Our target was a bacterial SRPBCC domain-containing protein, with this sequence: MAEVATTREFTIRKRFAASRGALYRAWTEPARLTWFFNPDQPRPHEPIEVDLRVGGAWRLRMVIDEQTDYLTGGVYREIVPDRRLVFVWGAVGGWPDLTEGLGDAPVVTVDFDDAEGDGRDGDVADGGAVMTVTVTLPAHFGDADARRWLDYGIEGGWRDTVARLVPAADRQGRN

We started from an 80-residue minibinder, with this sequence: EKSVLDILREESGYTEEEIEEALRRMEEALERGDEEGYKRVARRLLARLVELRGIGLVVFNYMHKRLLEEAREYIRRARR

Predicted starting complex, target first:
């Protein structure tokens, strides 16, 4: 029996007391993206870079040990301030390696919504938000390739990484 | 999810003897209370898998955590 080809994807939802804007800035400001680094590894000397425009990239170097590191990040496909980011996961010369193009790497979609749920939050002013991260494997991956990525724990890895996210400071009227 | 030790056995290019040697070094590190050495050996094992398979390292910390847990269980069972 042939089923409709199903894109392999998973979704991570996490509620924060912080605002949508604070969550968005945690992903888009170089000074804030440090939560993405491996927690047990030294920080790289290279700064985190963010070119926040469609076709631009965010990039950082992940350290494994004294002999091994790699470049990663994403190439932006969609940017809606305080609401949504879509990027192809990886970097040119990095991992996933985007040197040959953007079509063979997972796409990450990050949505930011106010935490209103069913609209029955009572009288407490919360100001919270929900972040939803969806990771989608390329639709043309065969079952073996998709299973290999899942077997390596791509979902668990993203869940652990996202769990480390630190919201940006909610603002104040700085001029 | 597939066991990380199974992934290493099947996809790393390491021989079983090399994997067992690494596990023995990890056991020795635990016996002397050298937690950083324990973590370092596990990390070195995984670096080979990354090199050969190009697996991205957003997930490396997760695989490392999993290998540390699996190796403790493996060592425990070997010691009773």

The site on the target was rich in aromatic residues, including Phe36, Tyr70, Trp89 and Trp158. It also took in a strand carrying Met62 and Ile64, and a largely helical stretch with Tyr152, Gly153, Gly156, Gly157 and Asp160.

Every structure and binding effect here was computed, and none was measured in a laboratory. A script chose the swaps, applying each pair to the best design so far.

## Candidate 1: V58Y and Y62I

The binder's Val58 sat against target Phe36, Trp89 and Trp158, while its Tyr62 lay over target Gly153, Gly156 and Gly157. With V58Y and Y62I, the predicted binding outlook was strongly negative.

The binder shifted, its Tyr58 meeting target Tyr70, Trp89 and Trp95, and its Ile62 keeping only target Gly153. Glycines leave a flat surface that probably suited a ring, and tyrosine may have been too large at 58.

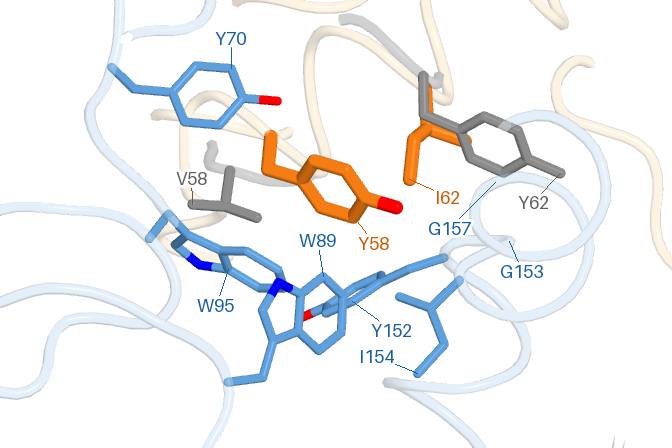
V58Y and Y62I, with the old binder laid onto the new pose, old side chains gray, new ones orange, and target residues including Tyr70, Trp89 and Gly153 blue. In every panel, a dashed line is a polar contact in that particular model; only those that persist from model to model count as bonds in the text.

## Candidate 2: G56V and L57D

Binder Gly56 only grazed target Tyr70 and Trp95, and binder Leu57 rested on that tyrosine. After G56V and L57D, the binder was expected to bind more loosely.

Binder Val56 made closer contact, and the new Asp57 hydrogen-bonded to target Thr72 and Trp89. So contacts alone can mislead us: burying a charge among aromatic rings may have cost more than those bonds returned.

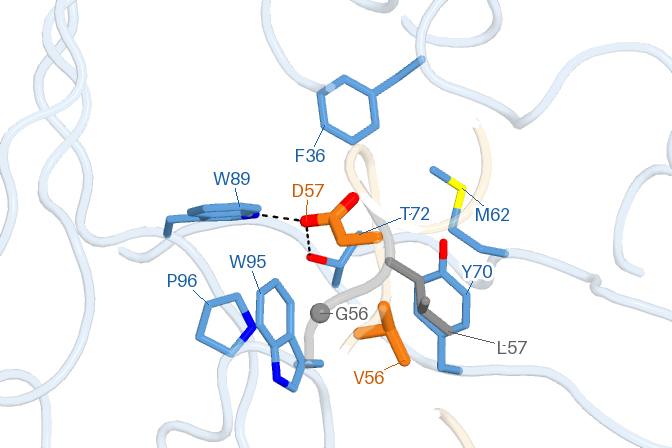
L57D and G56V beside target Tyr70, Thr72, Trp89 and Trp95.

## Candidate 3: K2N and E11W

Binder Lys2 touched target Asp151, while binder Glu11 made a salt bridge with target Arg148 and a hydrogen bond to Tyr152. The variant with K2N and E11W was predicted to bind much worse.

Binder Asn2 had no lasting partner, and Trp11 simply leaned on target Tyr152. Losing polar contacts may have contributed.

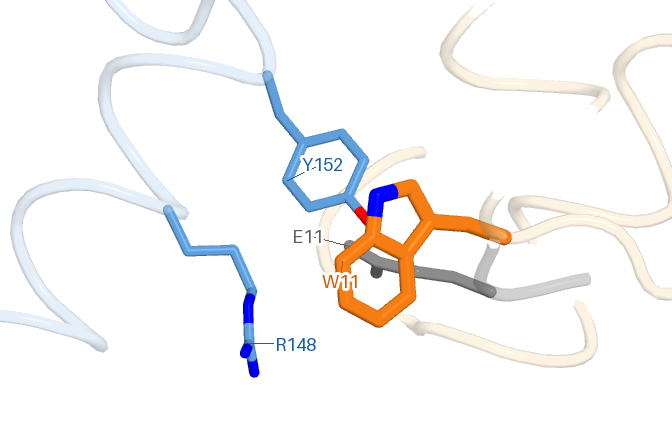
E11W beside target Arg148 and Tyr152.

## Candidate 4: A47D and Y62R

Binder Ala47 scarcely reached target Thr68, and binder Tyr62 covered the target's glycine patch. Relative to the best design so far, A47D and Y62R greatly weakened the modelled association.

The binder could not be placed reliably, so there were no new contacts to explain this.

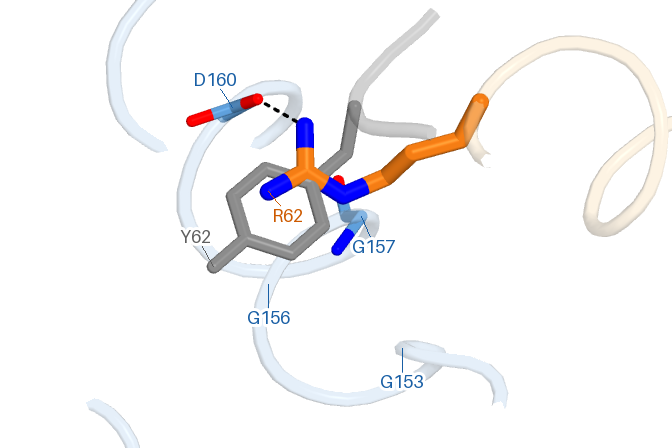
Y62R with target Gly153, Gly156, Gly157 and Asp160.

## Candidate 5: E11W and N61F

Binder Glu11 engaged target Arg148 and Tyr152, and binder Asn61 lay against target Asn38 and Pro39. For E11W with N61F, the computed outlook was negative.

Binder Trp11 kept its neighbours without the polar bonds, and Phe61 reached target Asn38, Gln41, Met62 and Ile64. Binder Lys2 left target Asp151. The added hydrophobic surface apparently failed to repay those losses.

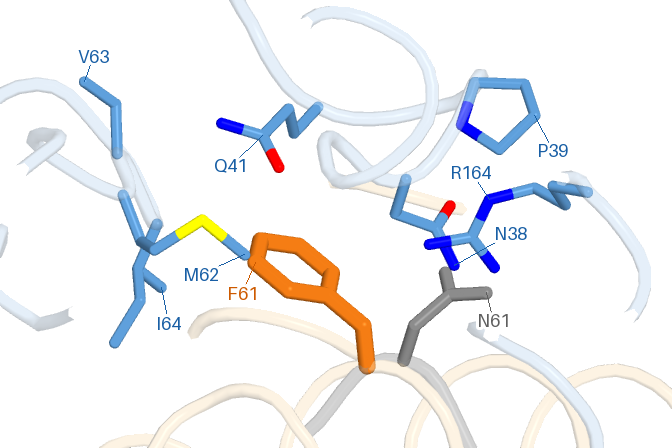
N61F among target Asn38, Gln41, Met62 and Ile64.

## Candidate 6: R43L and V58M

Binder Arg43 hydrogen-bonded to the backbone of target Ile64, and binder Val58 occupied the aromatic pocket. After R43L and V58M, the predicted hold was looser.

Binder Leu43 touched target Ile64 and Asp65 without that bond, and binder Met58 kept only target Trp89. Either the missing bond or a poorer pocket fit could have been responsible.

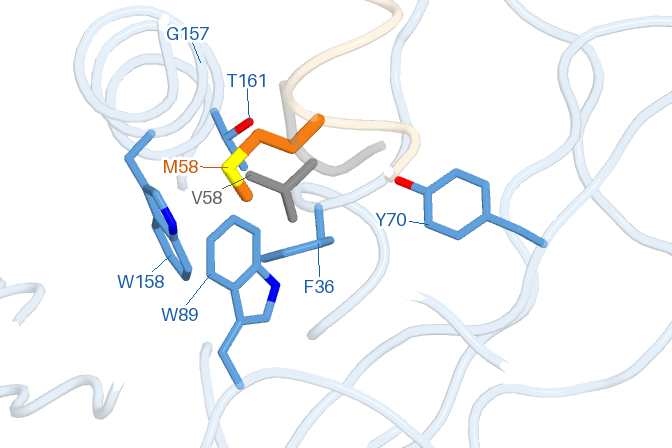
V58M with target Phe36, Tyr70, Trp89 and Trp158.

## Candidate 7: E11Y and L49W

Binder Glu11 still paired with target Arg148 and Tyr152, whereas binder Leu49 had no regular target partner. The variant with E11Y and L49W was predicted to bind better, and we carried both swaps forward.

Binder Tyr11 lay against target Arg148 and Tyr152 and hydrogen-bonded to Asp151, which also gained a salt bridge from binder Lys2. Binder Trp49 reached target Tyr152. Fuller coverage of this helix plausibly helped in this setting.

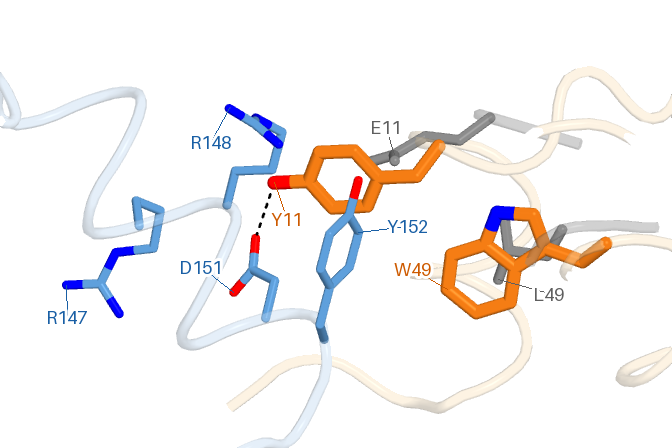
E11Y and L49W beside target Arg148, Asp151 and Tyr152.

## Candidate 8: I55L and F60Y

Binder Ile55 touched target Trp95 and Tyr152, and binder Phe60 rested on target Ile64. Relative to the best design so far, I55L and F60Y weakened the computed association.

Binder Leu55 kept only target Tyr152, while binder Tyr60 stayed on target Ile64. The altered branching or the added hydroxyl may have fitted poorly.

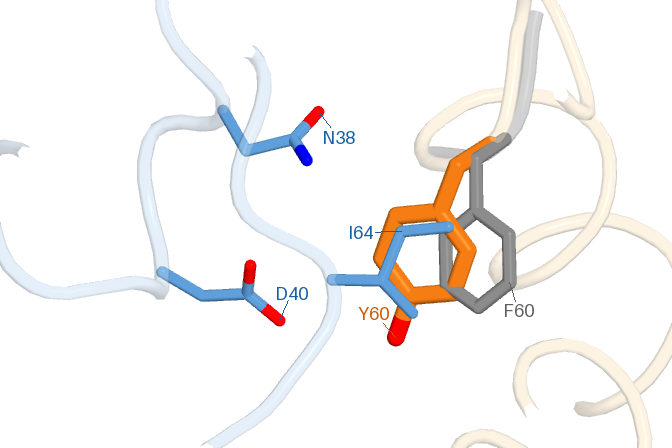
F60Y near target Asn38, Asp40 and Ile64.

## Candidate 9: A47I and V59L

Binder Ala47 touched target Ile64, and binder Val59 met target Gly153, Ile154 and Gly157. The predicted outlook for A47I with V59L was negative.

Binder Ile47 added target Thr68, binder Leu59 traded the glycines for target Trp89, and binder Tyr11 lost target Tyr152. Perhaps the extra bulk disturbed an already close fit.

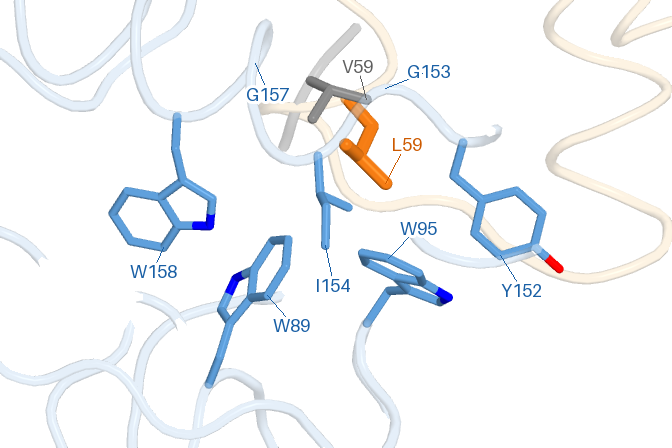
V59L among target Trp89, Gly153, Ile154 and Gly157.

## Candidate 10: F60W and N61L

Binder Phe60 lay on target Ile64, while binder Asn61 now touched target Pro39 and hydrogen-bonded to Asp160. After F60W and N61L, the binder was expected to bind less tightly.

Binder Trp60 found no new partner, and Leu61 touched target Asn38 and Pro39. Leucine's side chain cannot hydrogen-bond, which may account for part of the loss.

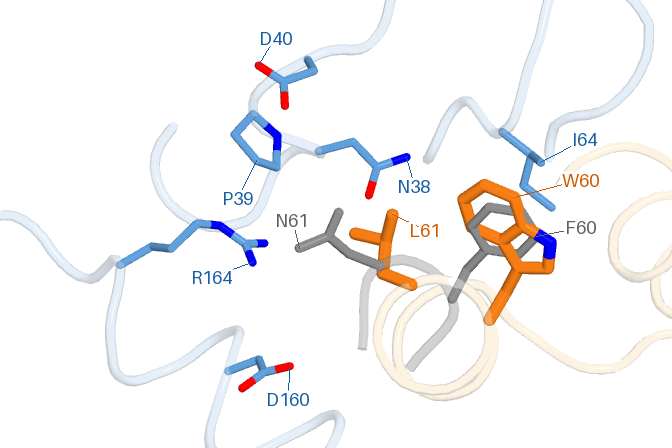
N61L and F60W with target Asn38, Pro39, Ile64 and Asp160.

## Candidate 11: E51Q and V58P

Binder Glu51 hydrogen-bonded to target Thr68. Binder Val58 touched target Phe36 and Trp89, its backbone bonding to Tyr70. The variant with E51Q and V58P bound better in the prediction, and both swaps stayed.

Binder Pro58 gave up that backbone bond but added target Gly157, Trp158 and Thr161. Binder Gln51 and Val50 met target Tyr70, and binder Leu57 reached target Phe37. Proline often suits the start of a helix, where this one sat, and its compact ring may have seated deeper, though Gln51 could share the credit.

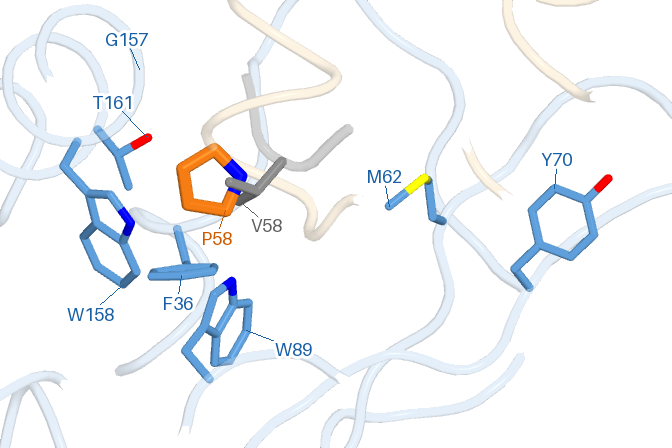
V58P among target Phe36, Trp89, Gly157, Trp158 and Thr161.

## Candidate 12: Y11E and W49L

These swaps restored the starting residues. Binder Tyr11 had touched target Arg148, Asp151 and Tyr152, and binder Trp49 shared that tyrosine. Relative to the best design so far, Y11E and W49L strengthened the predicted association, so we kept them.

Binder Glu11 hydrogen-bonded to target Tyr152 again, binder Leu49 hardly reached it, and binder Lys2 lost its salt bridge. The contacts don't explain this reversal, although the intervening swaps may have changed what fitted here.

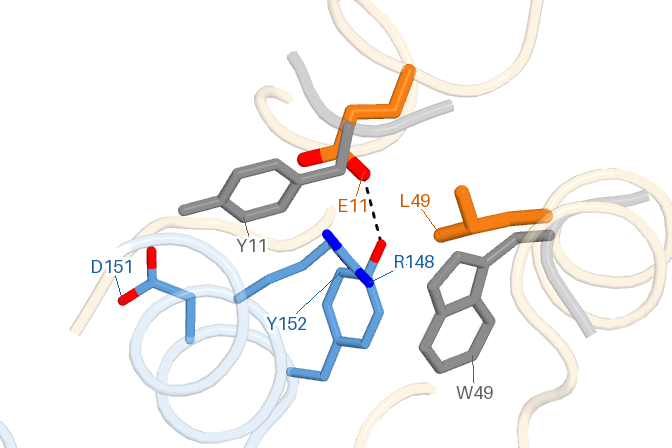
Y11E and W49L beside target Arg148, Asp151 and Tyr152.

## Candidate 13: L57Y and Y62E

Binder Leu57 nestled against target Phe36, Phe37 and Met62, and binder Tyr62 covered the glycines. For L57Y with Y62E, the modelled outlook was strongly negative.

Binder Tyr57 exchanged the phenylalanines for target Asn38 and Tyr70, and binder Pro58 lost target Phe36. Binder Glu62 came close to target Asp160, so charge repulsion probably compounded the disturbed packing.

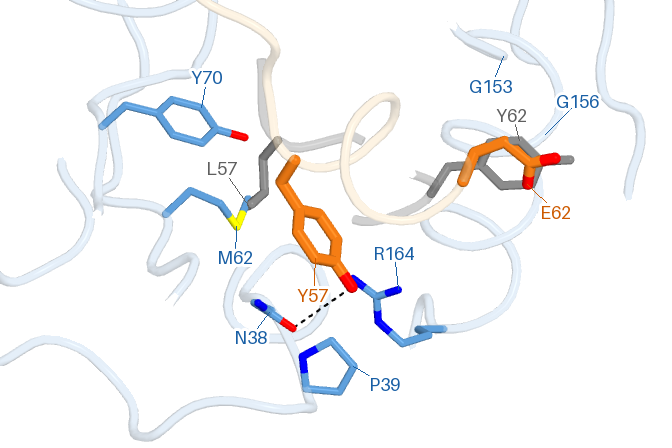
L57Y and Y62E with target Asn38, Met62, Tyr70, Gly153 and Gly156.

## Candidate 14: G56H and H64F

Binder Gly56 brushed target Met62, Thr72 and Trp89, while binder His64 made no persistent contact. After G56H and H64F, the binder was predicted to bind far more loosely.

Binder His56 pressed on target Trp95, and binder Phe64 skimmed target Asp40. Contacts changed elsewhere too, with binder Arg43 losing its bond to target Ile64. The loop may have had little room for a side chain at 56.

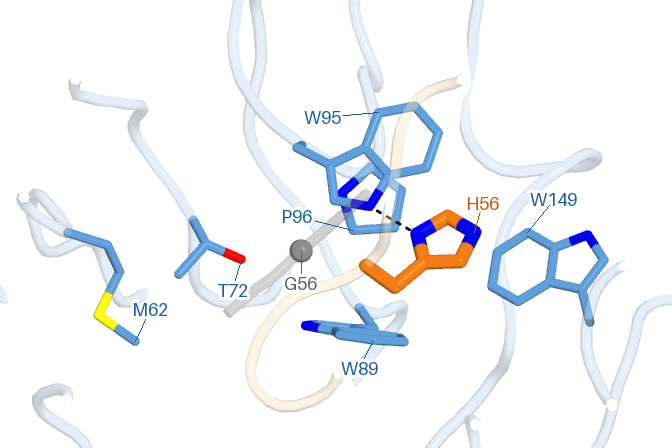
G56H among target Met62, Thr72, Trp89 and Trp95.

## Candidate 15: I7F and F60Y

Binder Ile7 touched target Asp151 and Tyr152, and binder Phe60 touched target Met62 and Ile64. The variant with I7F and F60Y was computed to bind much worse.

Both positions kept their partners, but binder Lys2, Glu11 and Ala47 lost packing against the target. The larger side chains may have nudged the surfaces apart.

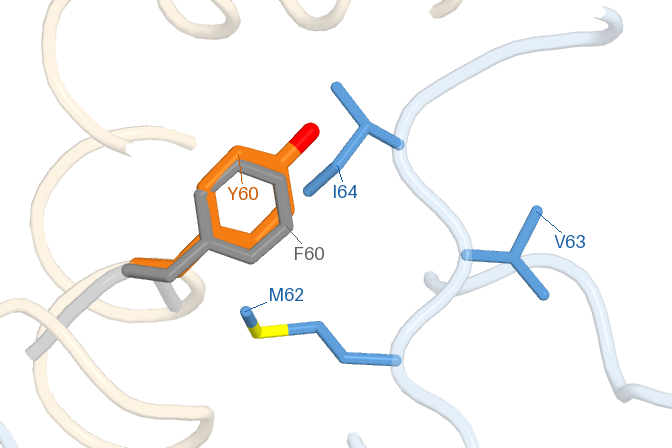
F60Y beside target Met62, Val63 and Ile64.

## Candidate 16: E11Y and I55Y

Binder Glu11 and Ile55 both rested on target Tyr152, the glutamate also hydrogen-bonding to it. Compared with the best design so far, E11Y and I55Y weakened the modelled association.

Binder Tyr11 lost that bond, while Tyr55 added target Trp149. Remember that Tyr11 once belonged to a favorable pair, so either the changed context or crowding at 55 could have mattered.

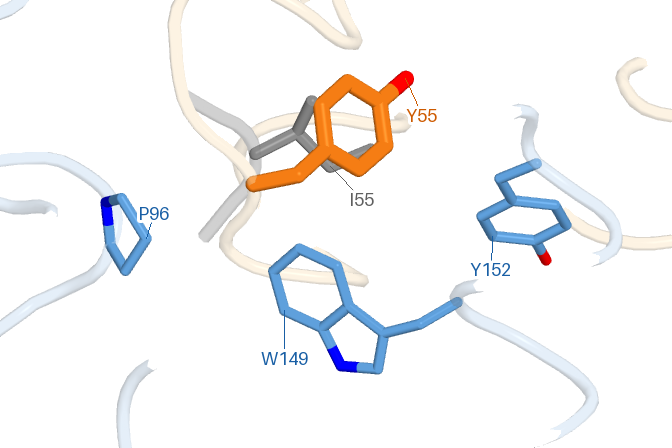
I55Y near target Pro96, Trp149 and Tyr152.

## Candidate 17: Q51M and P58L

Binder Gln51 hydrogen-bonded to target Tyr70, and binder Pro58 filled the aromatic pocket. With Q51M and P58L, the predicted outlook was sharply negative.

Binder Met51 found no stable partner. Binder Leu58 kept proline's neighbours, but the binder moved, and its Arg43 and Arg44 lost contacts. Accommodating leucine, losing the glutamine's bond, or both may have displaced it.

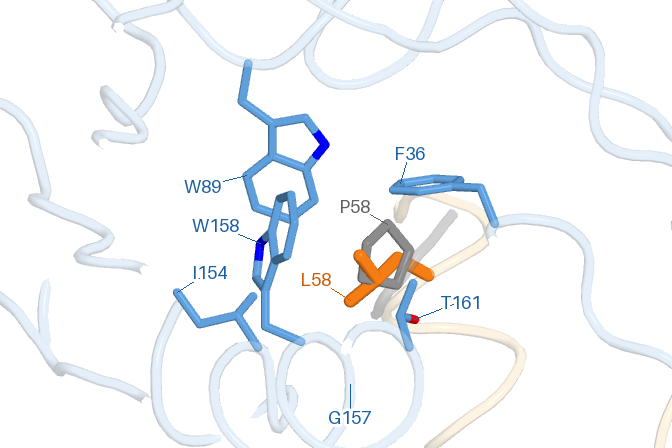
P58L among target Phe36, Trp89, Trp158 and Thr161.

## Candidate 18: P58V and K65G

Binder Pro58 reached across the pocket to target Gly157, Trp158 and Thr161, and binder Lys65 formed a salt bridge with target Asp160. After P58V and K65G, binding was expected to be far looser.

Binder Val58 regained its backbone bond to target Tyr70 but lost that reach, and binder Gly65 gave up the salt bridge. Glycine also tends to destabilize helices, so both swaps plausibly contributed.

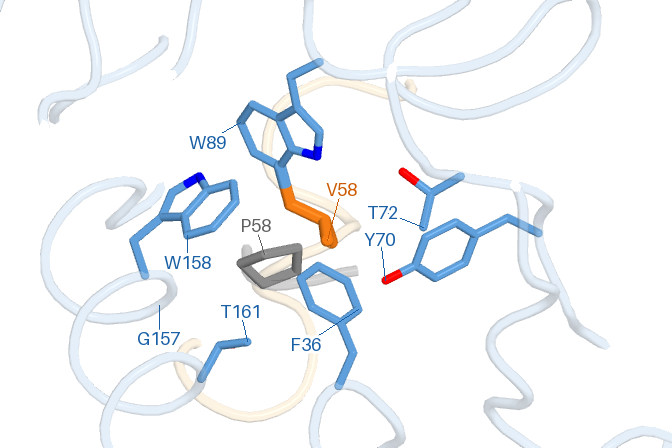
P58V with target Phe36, Tyr70, Trp89 and Trp158.

## What the predictions favored

The best design overall was candidate 12. It differed from the start only by E51Q and V58P, yet was predicted to bind far better.

Here is its sequence: EKSVLDILREESGYTEEEIEEALRRMEEALERGDEEGYKRVARRLLARLVQLRGIGLPVFNYMHKRLLEEAREYIRRARR

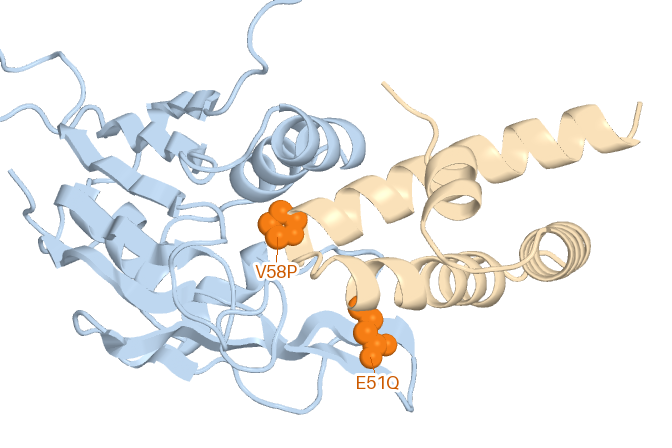
The whole final complex, with the target pale blue, the binder pale orange, and the side chains changed by E51Q and V58P as orange spheres.

So what did this target want? Because the swaps came in pairs, our lessons about single positions remain inferences. The predictions favored a compact proline at binder position 58, against target Phe36, Trp89 and Trp158, together with glutamine at 51, bonding to target Tyr70. Around that core, they favored keeping the binder's hydrophobic Ile55, Leu57, Val59 and Phe60, its tiny Gly56, and its flat Tyr62 over the target's glycines.

At the edges, they favored polar side chains on the binder: Glu11 bonding to target Tyr152, Arg43 to the backbone of target Ile64, Asn61 beside target Asn38, and Lys65 paired with target Asp160. They went against designs that put a charge at binder position 57 or 62, or added bulk at 56 or 58 through 60, even when new contacts appeared.